Mutating an antibody Fv against an Oryza brachyantha helical protein

The target is a bifunctional inhibitor/plant lipid transfer protein/seed storage helical domain-containing protein from Oryza brachyantha.

Target sequence (residues unprefixed below): MIGECKKYEGWPAEPKVEPSEACCAVWQRANIPCLCAGVTEEKEKVWCMEKVVYVAKFCKKPLQPGYQCGSYTVPPVLGQ

Starting Fv (heavy chain H:, light chain L:, each numbered sequentially): VH: QVQLQQSGPELVRPGVSVKISCKGSGYTITSYRMHWVKQSHAESLEWIGVIRPRHGKVNYNQKFKDKATMTVDISSSTAYLELARLTSEDSAIYYCAREGPDPNEPDYWGQGTLVTVSS VL: DIVMTQTPKFLLVSAGDKVTITCKASQSSSGLFTWYQQKPGQSPKLLIYYAKYRYTGVPDRFTGSGYGTDFTFTISTVQAEDLAVYFCQQDQFHTSTFGGGTKVEIK

In silico complex, binder last:
């Protein structure tokens, strides 16, 4: 999704790689609604959204559970 | 099962240093950030800092930047907190706490290490 | 620096009462807000993360809410085993701050 974070967001879904400080700095400044507007079902074939959720958590600006990020729905917390 | 086992109590003289250990078991230490927290009394928790064990990268609370040094030995799965030039104000319980990617907050805490600086 | 103002400092309640604790941050954050319970002689335990989600095994009488700078923690029906000090924490990418704590005692 973001150039500095691109290497952390690709298929396959494993392994998850801890993002760099440069990726997290850009993620912290990101406009999430704007980035999420670019997420389509076709783009999900390029961006592993499970990894994008991991990067967001690691960088301390999480995509909240249940958030609709374009075509992708962040998994909800079970029973809550 | 995840456990954080801290080293035992320390009774030290003013002016010396102490090094506290926190051994992680039941998980991969390089996958989780490690926090250190000072408790001076029952209603006082102070964040000291966080270390990323994979690369040794640290972020300190500015208050503790000249007092505390955080390190990790990956081969022994052990994090360390060193406190320099101790004074009576450094007497406290010190905790390590693991932070993982889910939840991305400290979820497991060590039992605490009591440091007492005698006059 | 972020200042966390946690109120009240102390609550003396009866079993079955509702407990409400608030934290106000001096600056808004990305919503990483956490509540801990520390029982006498124990380490802090994670109760609530992301302001409102219960950690694994946490009873549903413990709830959290809030956004921006104002956050609330509630025990809907307090029980004797809930005697503890409760702490809020705001977490940011490079720093973290705890509230001053609330001691809850049961009559």
């Amino acid at each position: 999704m973001i150039g500095e974070c691109k290497k952390y967001e690709g298929w396959p879904a494993e392994p998850k790689v801890e993002p760099s400080e440069a990726c997290c700095a850009v993620w912290q400044r990101a406009n999430i609604p704007c980035l999420c507007a670019g997420v389509t079902e076709e783009k999900e074939k390029v961006w592993c959204m499970e990894k994008v959720v991991y990067v967001a958590k690691f960088c301390k600006k999480p995509l909240q559970p249940g958030y609709q990020c374009g075509s992708y729905t962040v998994p909800p917390v079970l029973g809550q | 099962q995840v456990q954080l086992q801290q080293s035992g109590p320390e009774l030290v003289r003013p002016g010396v240093s102490v090094k506290i250990s926190c051994k992680g078991s039941g998980y991969t230490i390089t996958s989780y950030r490690m926090h250190w927290v000072k408790q001076s009394h029952a209603e006082s928790l102070e964040w000291i800092g966080v270390i990323r064990p994979r690369h040794g990268k640290v972020n300190y609370n500015q208050k503790f930047k000249d007092k505390a040094t955080m390190t990790v030995d990956i081969s022994s799965s052990t994090a360390y907190l060193e406190l320099a030039r101790l004074t009576s104000e450094d007497s406290a319980i010190y905790y390590c706490a693991r932070e993982g990617p889910d939840p991305n907050e400290p979820d497991y805490w060590g039992q605490g290490t009591l440091v007492t600086v005698s006059s | 620096d972020i200042v966390m103002t946690q109120t009240p400092k102390f609550l003396l309640v009866s079993a079955g009462d509702k407990v409400t604790i608030t934290c106000k941050a001096s600056q808004s954050s990305s919503g990483l807000f956490t509540w801990y319970q520390q029982k006498p002689g124990q380490s802090p335990k994670l109760l609530i993360y992301y302001a409102k989600y219960r950690y694994t095994g946490v009873p549903d009488r413990f709830t959290g809410s809030g956004y921006g700078t104002d956050f609330t923690f509630t025990i809907s029906t307090v029980q004797a085993e809930d005697l503890a000090v409760y702490f809020c924490q705001q977490d940011q990418f490079h720093t973290s701050t705890f509230g001053g704590g609330t001691k809850v005692e049961i009559k």

The structures are computed rather than measured, so read every effect on binding as a prediction.

1. L:Tyr53Ser changed a CDR-L2 residue that lay against Pro65, Val77 and Gln80. The variant showed far poorer predicted binding than the starting design, which remained the running best. No reliable complex emerged. Serine was probably too small to cover the nonpolar surface of the proline and valine.

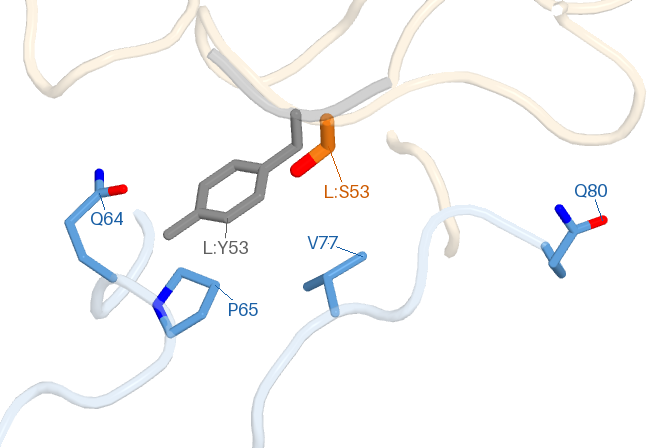
L:Tyr53Ser near Pro65, Val77 and Gln80, with the old side chain gray, the new one orange and target residues blue. Here and below, any dashes link polar atoms that lie close in one sampled model; some don't hold up in repeat predictions, and the text doesn't count them.

2. H:Asp102Gln replaced a CDR-H3 residue that formed a salt bridge with Lys57. Predicted binding worsened sharply, and the mutant could not be placed with confidence. Glutamine can hydrogen bond but is neutral and longer, which suggests that charge or fit mattered here.

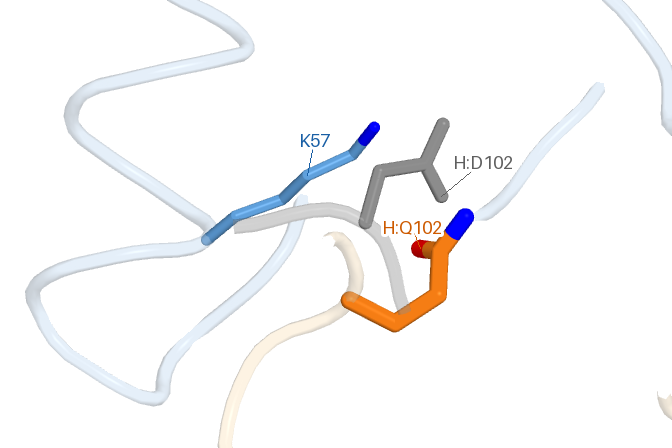
H:Asp102Gln near Lys57, overlaid on the earlier pose.

3. H:Arg52Glu came with L:Gln92Tyr. The CDR-H2 arginine formed salt bridges with Glu18 and Glu21, hydrogen bonded to the Pro19 backbone and rested on Phe58; the CDR-L3 glutamine only grazed Lys60. For this pair, predicted binding was much lower, with no dependable pose. Repulsion from the target's glutamates was a plausible cause, though neither mutation was isolated.

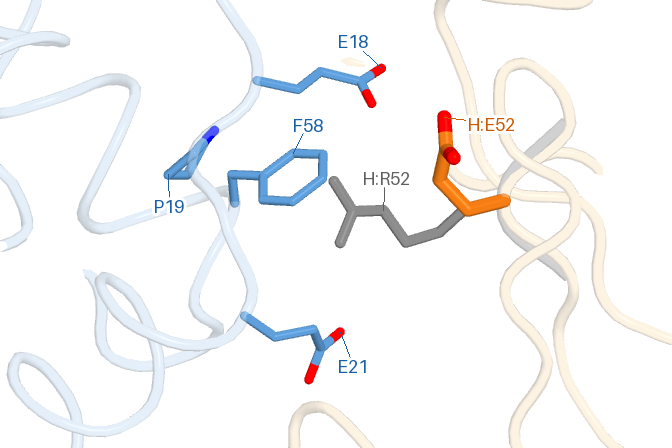
H:Arg52Glu near Glu18, Pro19, Glu21 and Phe58, overlaid on the earlier pose.

4. H:Arg54Ser altered another CDR-H2 arginine, this one paired with Glu18. The variant showed essentially unchanged predicted binding and was not kept. Serine scarcely reached Glu18, so that salt bridge apparently contributed little.

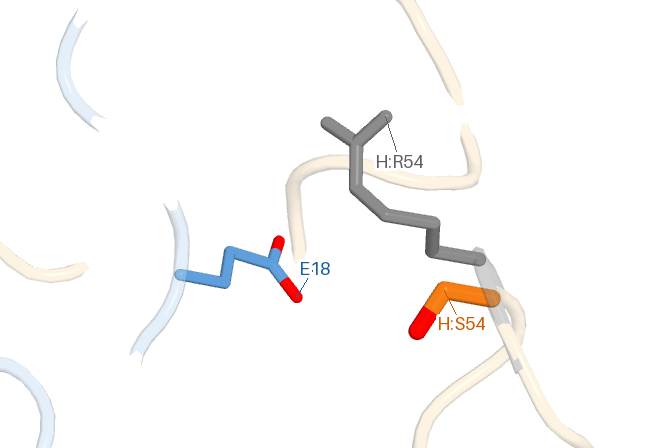
H:Arg54Ser beside Glu18.

5. H:Arg54Lys kept a positive charge on the same partner of Glu18. Predicted binding held about level, and the running best stayed put. Lysine merely brushed Glu18, and H:Asn104 stopped packing against Lys60. Position H:54 again looked tolerant.

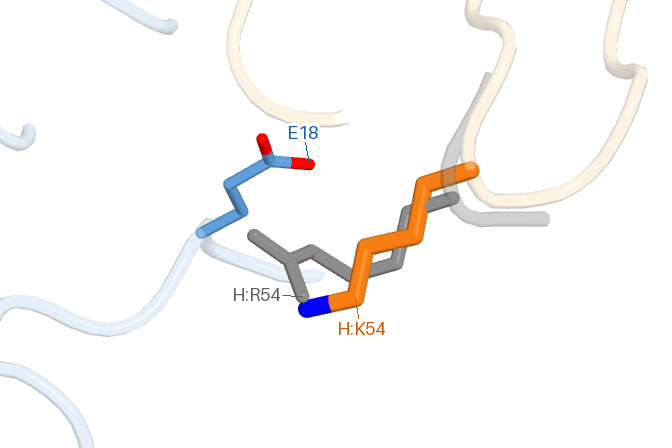
H:Arg54Lys beside Glu18.

6. L:Phe93Tyr added a hydroxyl to a CDR-L3 ring nestled against Glu21, Cys24, Gln28, Cys59 and Lys60. For this mutant, predicted binding was higher, making it the running best. Tyrosine retained that packing and hydrogen bonded to Glu21, although H:Asn104 lost its packing on Lys60. The likely benefit was a polar partner for the glutamate without giving up the ring.

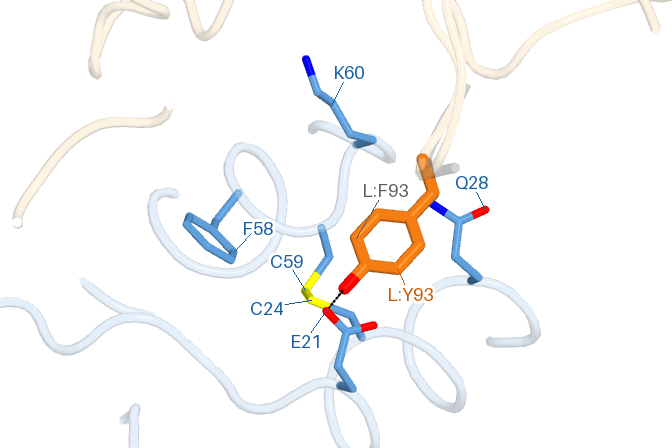
L:Phe93Tyr among Glu21, Cys24, Gln28, Cys59 and Lys60.

7. H:His55Arg and L:Gly31Phe changed a CDR-H2 residue with no lasting target contact and a CDR-L1 glycine that just reached Gln64. The variant showed better predicted binding, and both mutations were carried forward. The phenylalanine settled on Pro62 and Gln64, while the arginine only skimmed Ser20. L:Leu32 lost its packing on Lys60, as did L:Tyr50 on Gln64. Aromatic rings stack well on proline, which may have helped, but the two effects could not be separated.

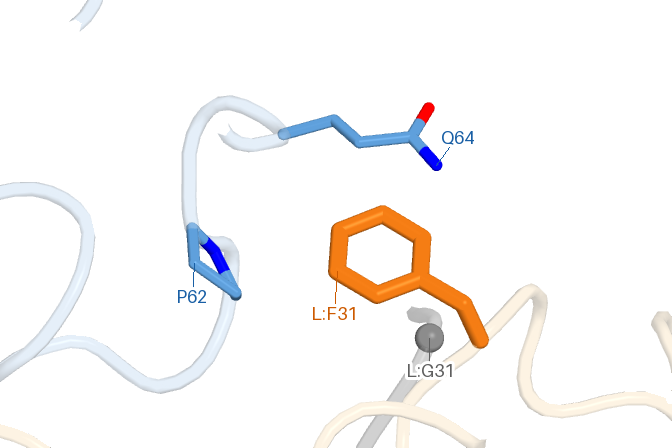
L:Gly31Phe beside Pro62 and Gln64.

8. L:Tyr53Ser was tried on the updated running best, where the tyrosine still covered Pro65, Val77 and Gln80. Predicted binding worsened greatly. This time there was a pose to inspect: serine retained only Val77, and the backbone hydrogen bond from L:Arg54 to Gln80 disappeared. A salt bridge gained between H:Arg52 and Glu18 did not compensate. The ring seemed to secure the target's C-terminal stretch.

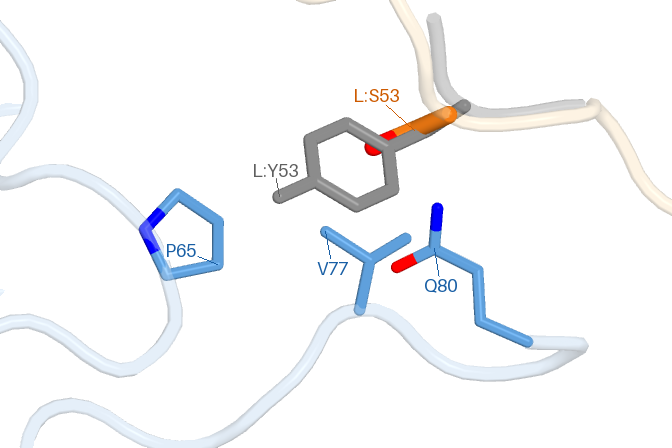
L:Tyr53Ser near Pro65, Val77 and Gln80.

9. H:Arg33Gly was combined with H:Glu99Val. The CDR-H1 arginine lay on Phe58 and hydrogen bonded to its backbone, and the CDR-H3 glutamate formed a salt bridge with Lys60. For this pair, predicted binding was far lower, and no trustworthy complex was found. Neither replacement side chain could supply those polar interactions, so either loss might have been responsible.

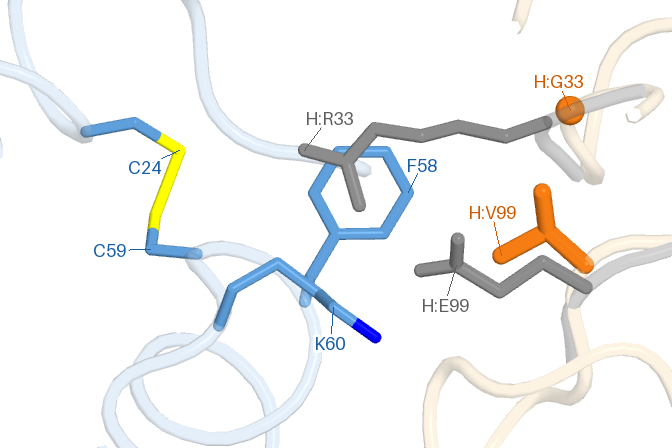
H:Arg33Gly and H:Glu99Val near Phe58 and Lys60, overlaid on the earlier pose.

10. H:Lys57Ser and L:Phe31Tyr changed a CDR-H2 lysine resting against Glu21 and the ring on Pro62 and Gln64. The variant showed much poorer predicted binding. Tyrosine kept the packing and added hydrogen bonds to the backbone of those residues, but serine hardly touched Glu21, and H:Arg52 let go of Pro19 and Phe58. Disruption around CDR-H2 may have outweighed the new bonds, though neither mutation was tested alone.

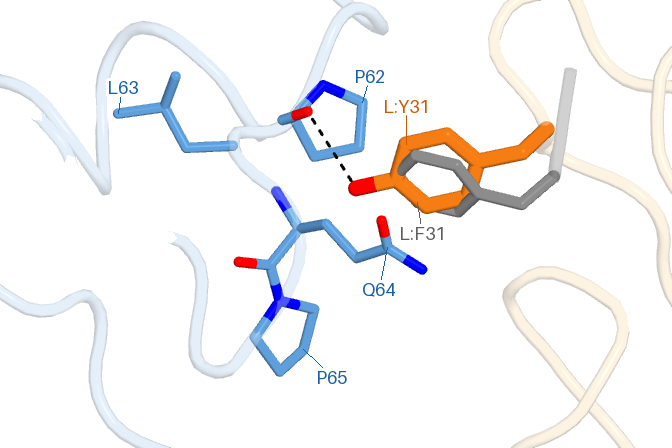
L:Phe31Tyr alongside Pro62, Leu63, Gln64 and Pro65.

11. H:Asp102Asn and L:Leu32Gln put amides in place of the aspartate paired with Lys57 and a CDR-L1 leucine touching Pro62. Predicted binding fell steeply, leaving the pose uncertain. As in mutant 2, the negative charge facing Lys57 was gone, although a polar group against Pro62 could also have hurt.

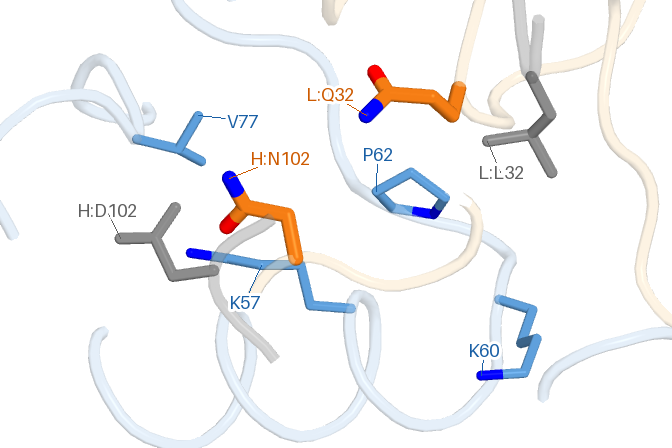
H:Asp102Asn and L:Leu32Gln with Lys57, Lys60 and Pro62.

12. H:Arg54Tyr and H:Pro101Ile replaced the arginine paired with Glu18 and a CDR-H3 proline that now barely met Lys57. For this mutant, predicted binding was higher, and it became the running best. The new tyrosine made no persistent contact, whereas isoleucine packed against the target's Tyr54, Lys57 and Phe58. A branched hydrocarbon suits that helical surface, making it the likelier contributor, though this pair alone could not show that.

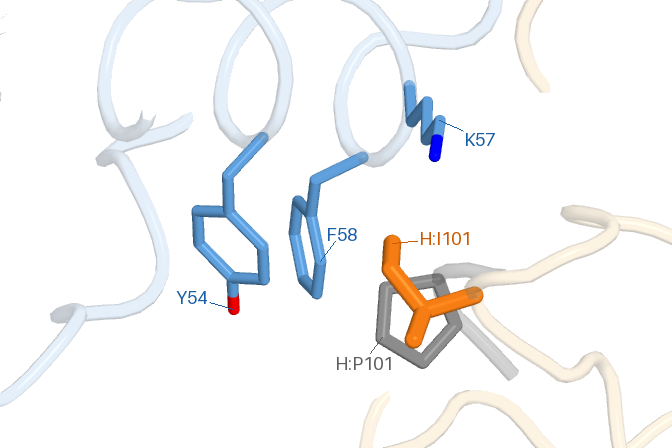
H:Pro101Ile against the target's Tyr54, Lys57 and Phe58.

13. H:Pro103Ile and L:Gln92Gly changed CDR-H3 and CDR-L3 residues that had no steady hold on the target. The variant showed poorer predicted binding. Isoleucine stayed clear of the target and glycine only brushed Lys60, so their own contacts did not explain it. Altered loop shape or flexibility was possible, since H:Ser31, H:Arg52 and H:Glu105 lost polar links to Glu18, Pro19 and Lys60, respectively.

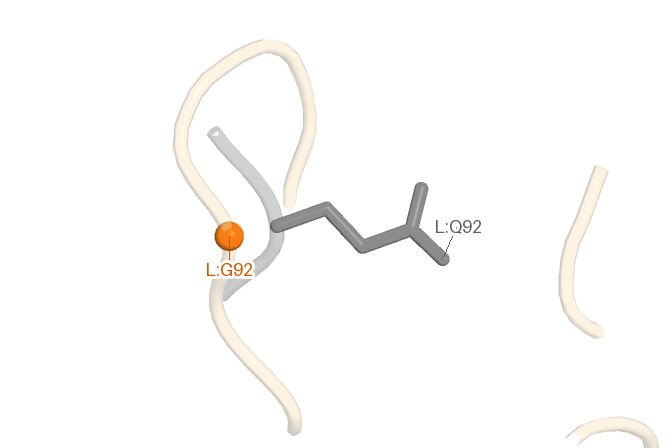
L:Gln92Gly, with no target residue near enough to draw.

14. L:Tyr50Glu came with L:Tyr93Asn. The first ring, in CDR-L2, lay on Pro62 and Pro65; the second hydrogen bonded to Glu21 and packed against Cys24, Gln28, Cys59 and Lys60. Predicted binding worsened severely, and no convincing pose remained. Smaller polar side chains presumably could not replace these broad surfaces, but each mutation's share was unknown.

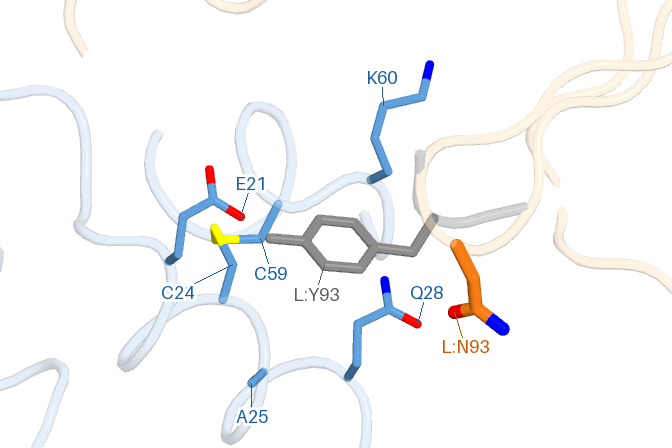
L:Tyr93Asn near Glu21, Cys24, Gln28, Cys59 and Lys60, overlaid on the earlier pose.

15. L:Tyr49Gly removed a framework ring that grazed Val77, while L:Tyr93Phe took away the hydroxyl bonded to Glu21. For this pair, predicted binding was much lower. The pose shifted, glycine made no stable contact, and phenylalanine kept Cys24, Cys59 and Lys60 but lost Glu21 and Gln28. That agreed with mutant 6, though the framework tyrosine may also have been supporting the neighboring loops.

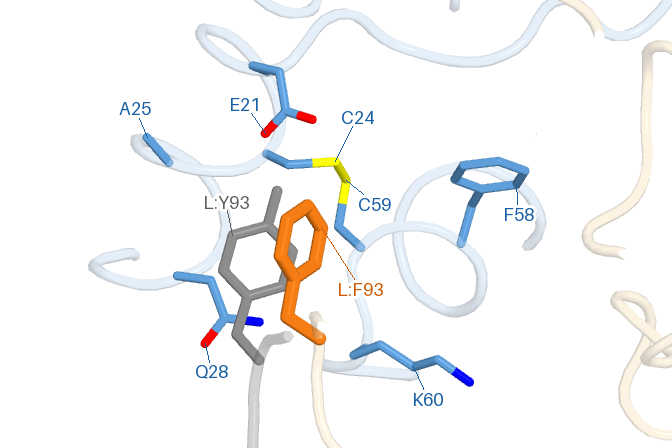
L:Tyr93Phe among Glu21, Cys24, Gln28, Cys59 and Lys60.

16. H:Ile101Glu put a charge where isoleucine packed against the target's Tyr54, Lys57 and Phe58. The variant showed poorer predicted binding. Glutamate only skirted Tyr54 and Lys57, formed no salt bridge and left Phe58, while H:Ser31 and H:Arg52 lost hydrogen bonds. Despite the nearby lysine, this spot appeared to prefer nonpolar bulk, supporting a role for isoleucine in mutant 12.

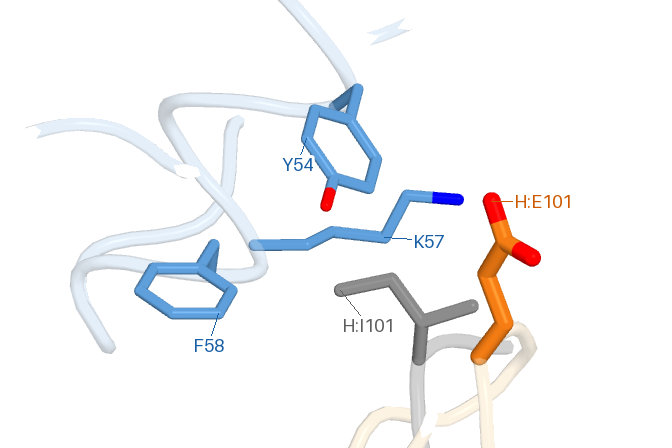
H:Ile101Glu near the target's Tyr54, Lys57 and Phe58.

17. H:Arg52Tyr replaced the arginine that linked Glu21 and the Pro19 backbone while lying on Phe58. Predicted binding worsened. Tyrosine preserved only the Phe58 packing, and elsewhere H:Ile101 lost Phe58 and H:Ser31 lost Glu18. Together with mutant 3, this suggested a need for arginine's charge and hydrogen bond donors as well as its bulk.

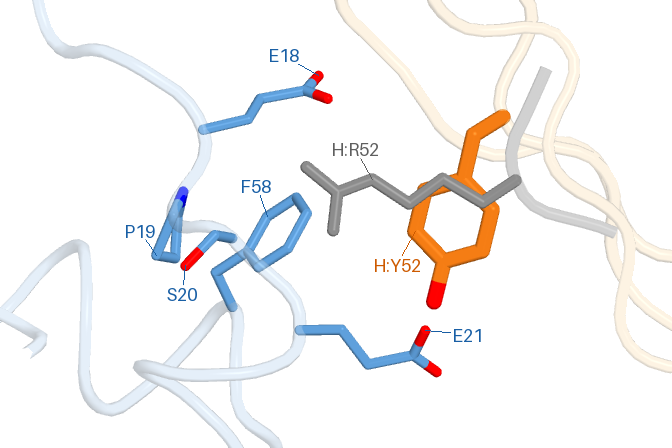
H:Arg52Tyr near Pro19, Glu21 and Phe58.

18. H:Arg33Leu and L:Tyr53Arg changed the arginine bonded to the Phe58 backbone and the ring covering Pro65, Val77 and Gln80. For this pair, predicted binding was far lower, and the complex could not be modeled reliably. Leucine's side chain cannot hydrogen bond, and arginine was probably a poor match for proline and valine; either could have caused the drop.

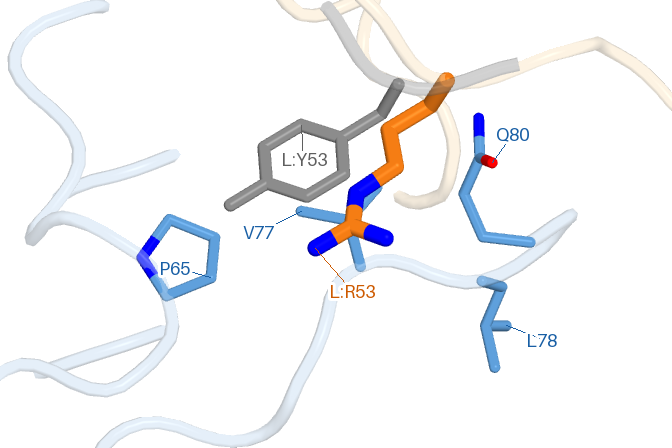
L:Tyr53Arg near Pro65, Val77, Leu78 and Gln80.

The best design overall was mutant 12, carrying H:Arg54Tyr, H:His55Arg, H:Pro101Ile, L:Gly31Phe and L:Phe93Tyr. Its interface was modeled confidently, and its predicted binding was far better than that of the starting Fv.

Final sequence: VH: QVQLQQSGPELVRPGVSVKISCKGSGYTITSYRMHWVKQSHAESLEWIGVIRPYRGKVNYNQKFKDKATMTVDISSSTAYLELARLTSEDSAIYYCAREGIDPNEPDYWGQGTLVTVSS VL: DIVMTQTPKFLLVSAGDKVTITCKASQSSSFLFTWYQQKPGQSPKLLIYYAKYRYTGVPDRFTGSGYGTDFTFTISTVQAEDLAVYFCQQDQYHTSTFGGGTKVEIK

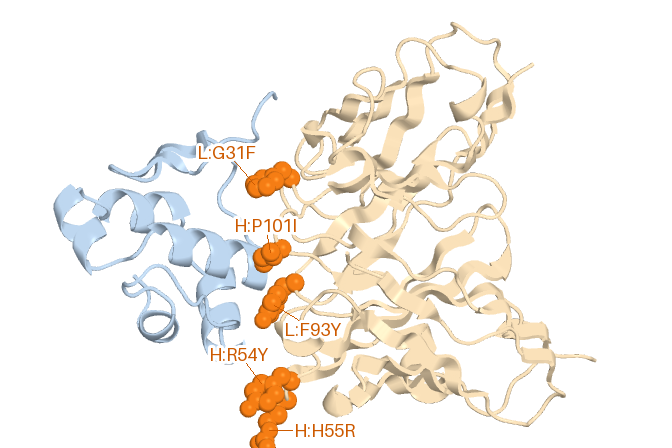
The final complex, with the target pale blue, the Fv pale orange and side chains that differ from the start as orange spheres.

For this target, the predictions favor complementary charges alongside broad nonpolar packing. The best-supported choices are arginine at H:52 for Glu21 and Pro19, aspartate at H:102 for Lys57, isoleucine at H:101 for Tyr54 and Phe58, tyrosine at L:53 for Pro65 and Val77, and tyrosine at L:93 to pack by Cys24 and Cys59 while bonding to Glu21.

With less direct evidence, they favor keeping H:Arg33 at the Phe58 backbone, acidic H:Glu99, H:Glu105 and L:Asp91 around Lys60, and L:Phe31, L:Leu32 and L:Tyr50 against Pro62. Position H:54 looks flexible in what it accepts. The predictions argue against neutralizing or reversing the key charges, shrinking the contact rings, putting an acid at H:101, or assuming that loop residues with little target contact are free to change.